Design review of a minibinder against a Microgenomates endonuclease

The target was an endonuclease from the Microgenomates group, or possibly one domain of it.

Target sequence: MRCTNPVCNKNFEVVPYLAKTRKFCTAHCAISFIGRQTTSPKAAKSKPGIRQDIDSNICFYSTWEANVARVFNLIGLRWEYAPKIFDLGEHTYRPDFYLPDDDLFIEVKNFMGKYSLERDKLFRQKYPKVKLEILARPEYEKIKLDYALLIERWES

Starting binder: MSRYLSIMEVLSFFAGGFQLVLDEAGNNEELKKFIIRVINLPNMIKFLKRKADPILERIKKGEITFDEGVKEFHESVKEGLKKFKNQ

Every structure and binding outcome here is a prediction from a computed model of the interface, not a measurement.

1. Applied to the starting design, the first baseline, S6H + V10L + L11W was predicted to disfavor binding strongly. Binder L11 had sat among target V71, I75, I143 and Y147. Tryptophan reached further, to target V68, F72 and L135, but both it and binder F18 lost target I75. Binder H6 gained a hydrogen bond to target E133, and L10 settled against target I75 and L77. The bulky indole may have displaced the binder's first helix, though no swap was tested alone.

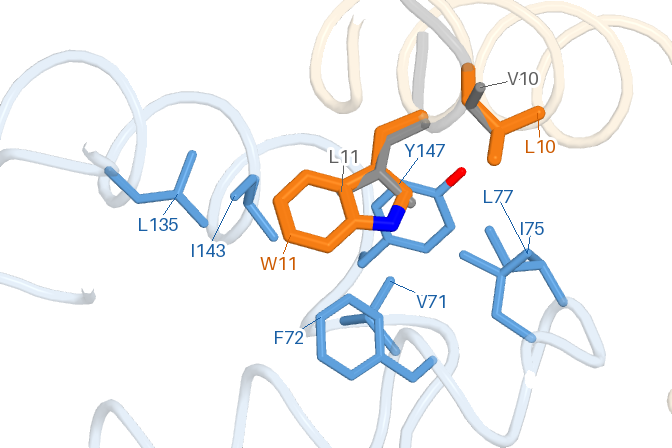
L11W and V10L, with old side chains gray, new ones orange, and target V71, F72, I75, L77, L135, I143 and Y147 blue. In every panel, a dashed line is a polar contact in that particular model; the discussion ignores those that don't recur across predictions.

2. If the binder underwent L11F + K33A, its complex was expected to form more readily. Binder F11 kept the leucine's contacts, including a backbone hydrogen bond to target Y147, and added target F72. Binder I7 also gained target L99, while K33A removed only a glancing contact with target L149. A phenyl ring plausibly suited this hydrophobic pocket, but the credit belonged to the pair. This mutant became the baseline.

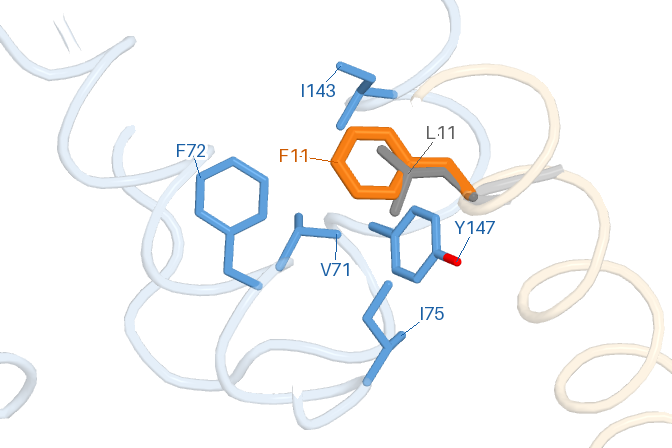
L11F among target V71, F72, I75, I143 and Y147.

3. L5F + F14V made predicted binding much weaker. Binder position 5 only grazed target E133 with either side chain. Valine at binder position 14 still met target I75, but neighboring binder F18 lost its contact there. A short, beta-branched residue may have supported the helix poorly, although the contacts hardly explained so large a drop.

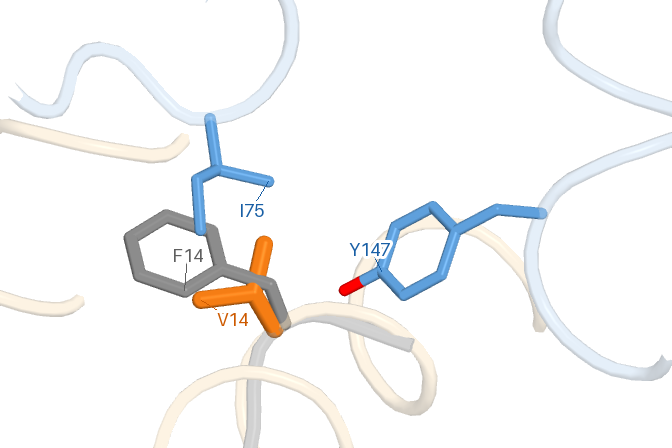
F14V beside target I75 and Y147.

4. When G17A + N40Q was applied, modelled binding strengthened. Binder Q40 kept the asparagine's hydrogen bond to the backbone of target L150 and also lay against target L74, as binder I39 now did. Binder position 17 made no lasting target contact either way. Glutamine's extra reach could have helped, as could alanine's greater preference for a helix. Both swaps were carried forward.

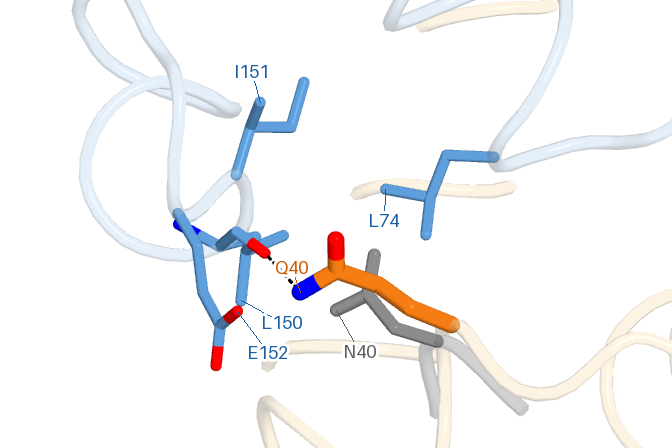
N40Q near target L74, L150, I151 and E152.

5. With S6D + I39D, computed binding came out far weaker than for the baseline. Binder D6 put a negative charge beside target E133, and D39 gave up the isoleucine's contacts with target L74 and L150. Binder F18 also lost target I75, while I36 and Q40 lost their packing and hydrogen bond, respectively, at target L150. Charge repulsion and lost hydrophobic cover were both plausible causes.

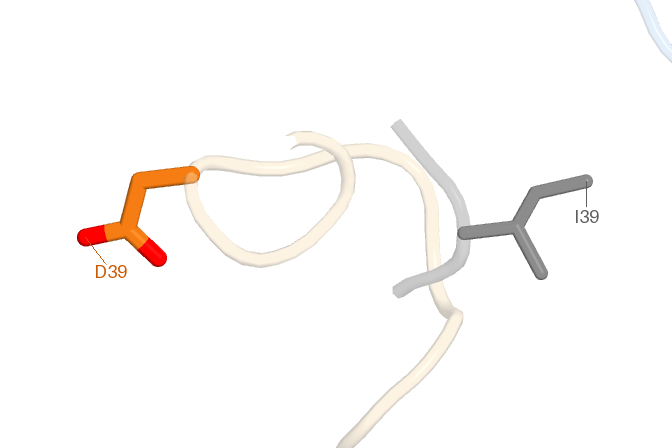
I39D, with the old binder laid onto the new pose and no target residue near enough to draw.

6. Applied to the baseline, F11H + L22N + Q40R was predicted to disfavor binding. Binder H11 retained target V71, I143 and the backbone hydrogen bond, but no longer nestled against target F72, I75 or Y147, suggesting that a polar ring suited the pocket poorly. Binder N22 lost target L150, and R40 exchanged target L74 for E152. Elsewhere, binder Y4 gained target L104, I39 lost target L74, and K60 lost its salt bridge to target D102.

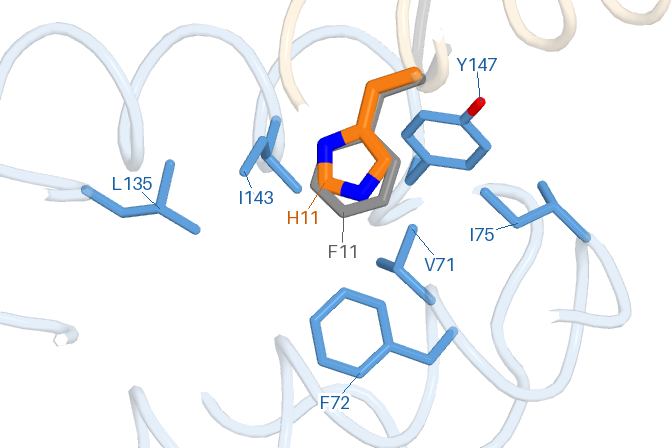
F11H among target V71, F72, I75, L135, I143 and Y147.

7. If the binder underwent F11L + R37K, its complex was expected to form about as readily. Restoring leucine at binder position 11 gave up target F72 and I75 but kept V71, I143 and Y147. R37K removed a faint contact with target E152. This tempered the lesson of mutant 2: either hydrophobic residue seemed able to serve the pocket. The baseline kept F11 and R37.

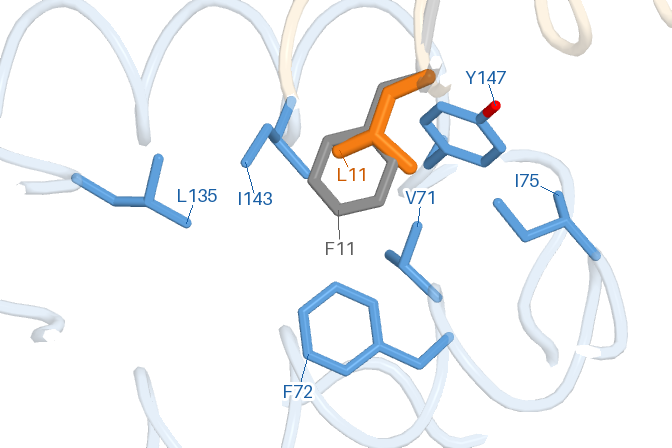
F11L among target V71, F72, I75, L135, I143 and Y147.

8. F18L + I36G + Q40R made predicted binding weaker. Binder L18 held target L74 and L150 but fell short of I75 and Y147, and G36 had no side chain to cover target L150. Binder R40 again traded target L74 for E152, and I39 also lost target L74. Thinner packing over these leucines was a likely cause, and glycine may have loosened the binder's second helix.

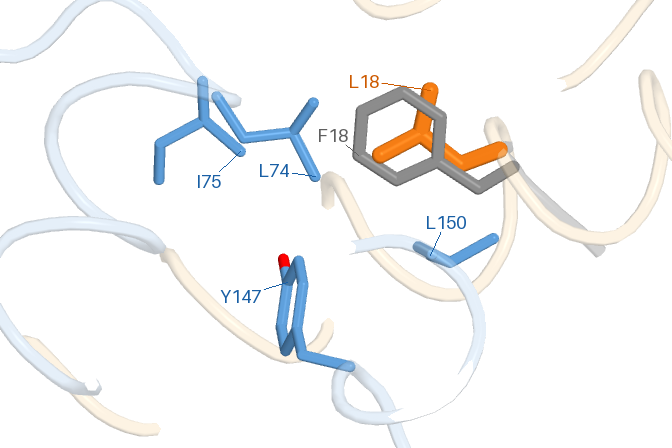
F18L beside target L74, I75, Y147 and L150.

9. When A15E + R37Y was applied, modelled binding persisted essentially unchanged. Binder E15 preserved the alanine's contacts with target D146 and Y147, including the backbone hydrogen bond, despite bringing a like charge near D146. Its flexible side chain may have let the carboxylate stay solvated. Binder Y37 found no stable partner on the target. Neither swap was kept.

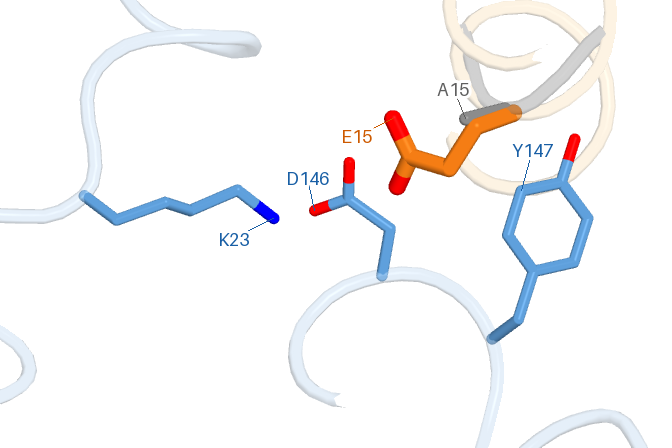
A15E near target K23, D146 and Y147, with the old binder laid onto the new pose.

10. With I36K + Q40H, computed binding came out about equal to the baseline. Binder K36 merely brushed target L149 and L150, where isoleucine had rested against L150. Binder H40 kept both target L74 and the hydrogen bond to the L150 backbone, and added target I151. A small loss and a small gain may have cancelled, or neither mattered much. The baseline stood.

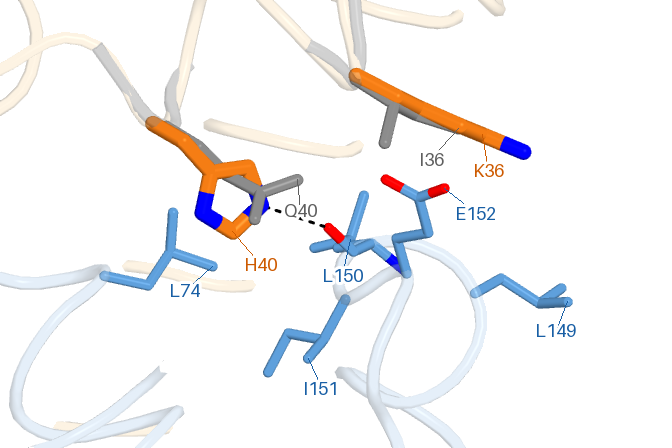
Q40H and I36K near target L74, L149, L150, I151 and E152.

11. Applied to the baseline, I39L + Q40R was predicted to be binding-neutral. Binder L39 only skimmed target L74 and L150, while R40 kept the hydrogen bond to the target backbone and moved from L74 to E152. Because arginine was tolerated here, the losses in mutants 6 and 8 probably owed more to their other swaps. This pair was not adopted.

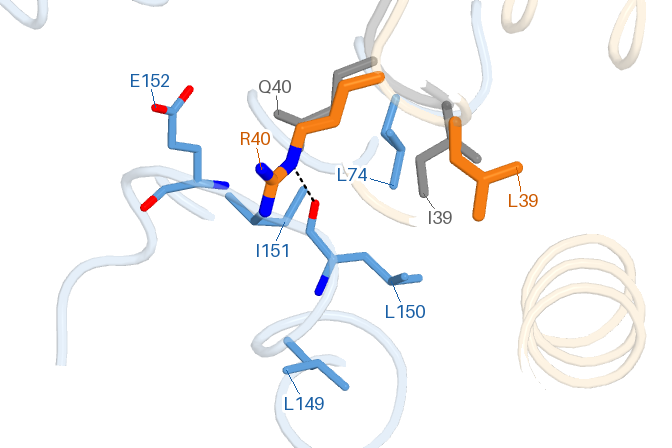
Q40R and I39L near target L74, L149, L150, I151 and E152.

12. If the binder underwent S6Y + I7Y + F14R, its complex was expected to form far less readily. Binder I7 had tucked against target F72, L99, I106 and E133, with a backbone hydrogen bond to E133. Tyrosine lost all of these and just grazed target E139. The binder shifted, its Y4 left target K131 and E133, and its Y6 made no lasting contact, although R14 still met target I75. Poor accommodation of the ring at position 7 was the likeliest explanation, but was not isolated.

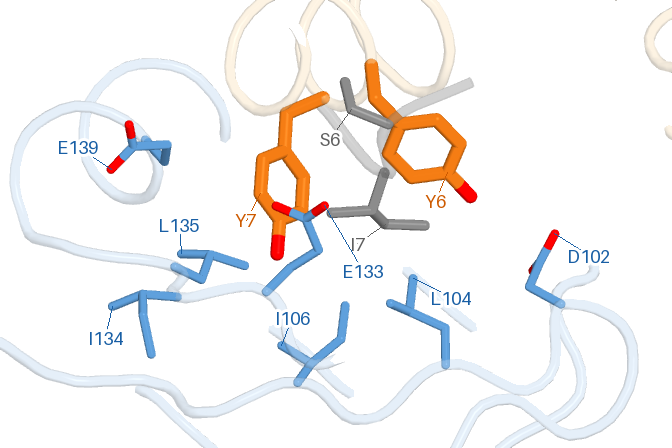
I7Y and S6Y with target D102, L104, I106, E133, I134, L135 and E139.

13. L22V + K49W made predicted binding weaker. Binder W49, in the third helix, replaced the lysine's contact at target G76 with packing against I75 and L77 and a hydrogen bond to the I75 backbone. Binder I7 gained target L135 too. However, the shorter V22 scarcely reached target L150, binder Q40 lost its hydrogen bond there, I45 lost target L74, and K60 lost its salt bridge to target D102. These scattered losses apparently outweighed the gains.

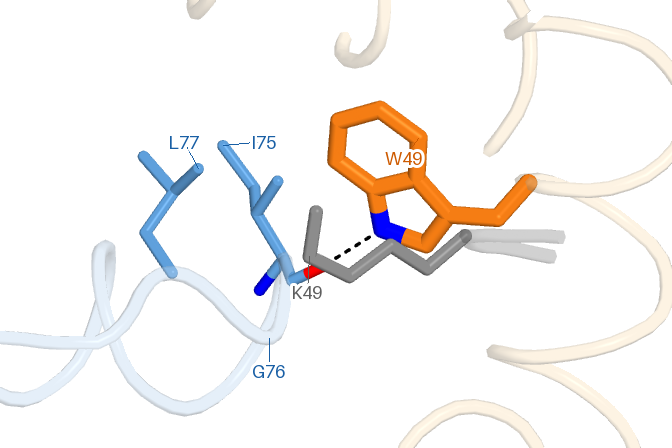
K49W beside target I75, G76 and L77.

14. When I36L + R37V was applied, modelled binding stayed about the same. Binder L36 covered target L150 as isoleucine had, and V37 dropped the marginal contact with target E152. Lysine, tyrosine and valine had now all appeared at binder position 37 in neutral mutants, suggesting that it contributed little. The baseline was retained.

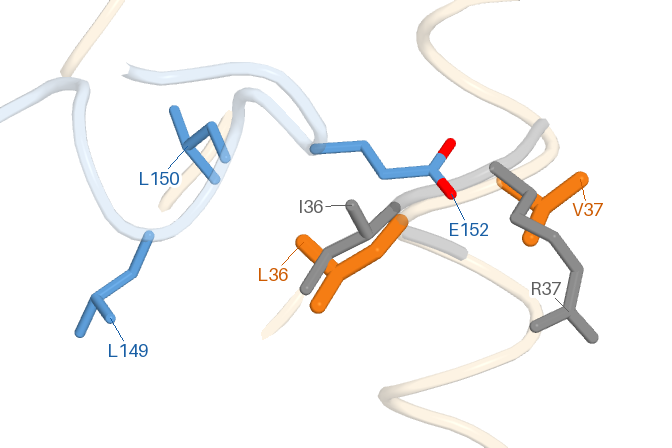
I36L and R37V near target L149, L150 and E152.

15. With F14R + E24D + H74K, computed binding came out stronger than for the baseline. Binder R14 still lay against target I75 and added a hydrogen bond to its backbone, a dual role suited to arginine's long aliphatic stem and polar tip. Binder positions 24 and 74 had no lasting target contact before or after. Meanwhile, binder Y4, I7 and F18 lost target K131, F72 and L74, respectively. The new bond, absent from the shifted mutant 12, may have driven the gain, though the other swaps could have acted through the binder's fold. All three entered the baseline.

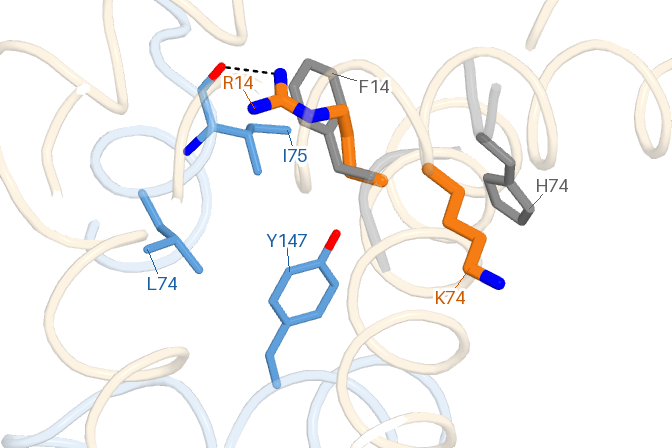
F14R and H74K, shown with target L74, I75 and Y147.

16. Applied to the baseline, S6P + I39M + K49A was predicted to disfavor binding. Binder M39 lost target L150 and only brushed L74, which binder Q40 no longer contacted. A49 kept just a light touch on target I75 and G76, where lysine had rested against G76. Binder P6 grazed target E133 as serine had, and Y4 regained target K131. Looser packing by the second and third helices may have been responsible, though proline could also have constrained the loop.

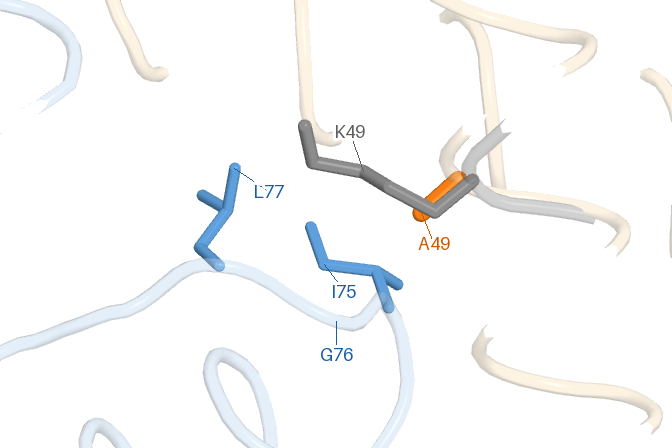
K49A beside target I75, G76 and L77.

17. If the binder underwent S6G + I7G + A15I, its complex was expected to form far less readily. The mutant could not be placed reliably on the target, so its contacts were unknown. I7G removed the side chain that had met target I106 and E133, and consecutive glycines may have frayed the start of the helix. A15I put a branched residue where alanine had sat against target D146 and Y147. Any of these could have contributed, and none was kept.

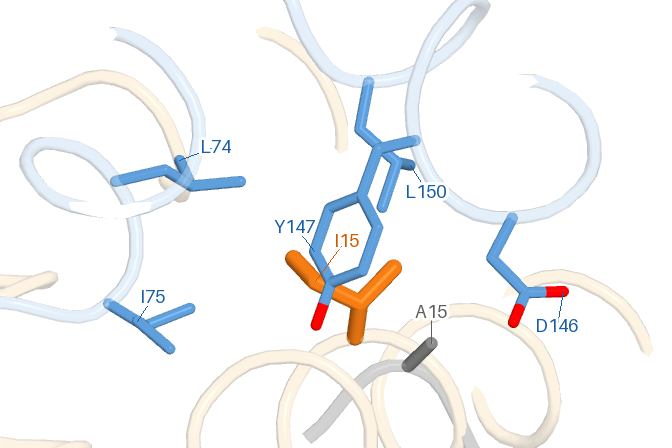
A15I near target L74, I75, D146, Y147 and L150, with the mutant laid onto the earlier design's pose.

The best design was mutant 15, which carried L11F + F14R + G17A + E24D + K33A + N40Q + H74K relative to the start. Its predicted binding was far stronger than the starting design's, and its interface was modelled with confidence.

Final binder: MSRYLSIMEVFSFRAGAFQLVLDDAGNNEELKAFIIRVIQLPNMIKFLKRKADPILERIKKGEITFDEGVKEFKESVKEGLKKFKNQ

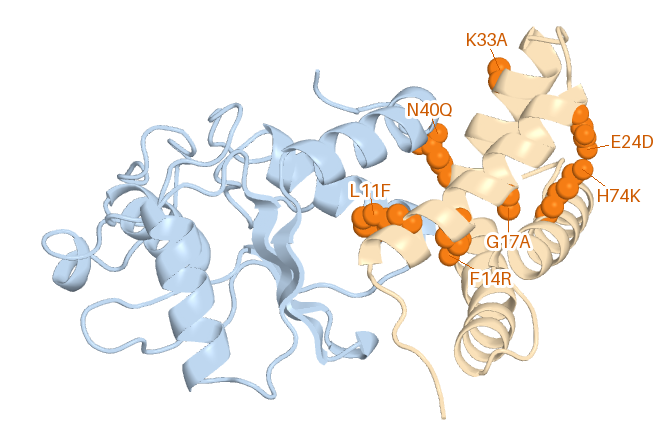
The final complex, with the target pale blue, the binder pale orange and side chains that differ from the start as orange spheres.

The predictions favored a binder whose first helix laid well-sized hydrophobic side chains along the target. Binder position 11 did best with phenylalanine or leucine in the pocket formed by target V71, F72, I75, I143 and Y147. Binder I7 met target I106 and hydrogen-bonded through its backbone to E133, which binder Y4 also engaged. Binder M8, never varied, covered target L135, E139, K142 and I143. Arginine at binder position 14 offered both packing and a hydrogen bond at target I75, while position 15 accepted alanine or glutamate against target D146 and Y147.

The models also favored keeping target L74 and L150 covered, with binder F18, I36, I39 and I45 supplying hydrophobic contact. Binder position 40 suited a hydrogen-bond donor for the target L150 backbone: glutamine in the best design, with histidine and arginine tolerated. Position 36 also tolerated leucine or lysine, and position 37 was permissive.

Since every mutant combined swaps, the features to avoid remained inferences. On the binder, the predictions went against mutants with tryptophan or histidine at 11, tyrosine or glycine at 7, valine at 14, aspartate at 6 and 39, or reduced hydrophobic cover from 18 and 22, and against both that replaced K49. New contacts at one position were no guarantee of better predicted binding when packing elsewhere gave way.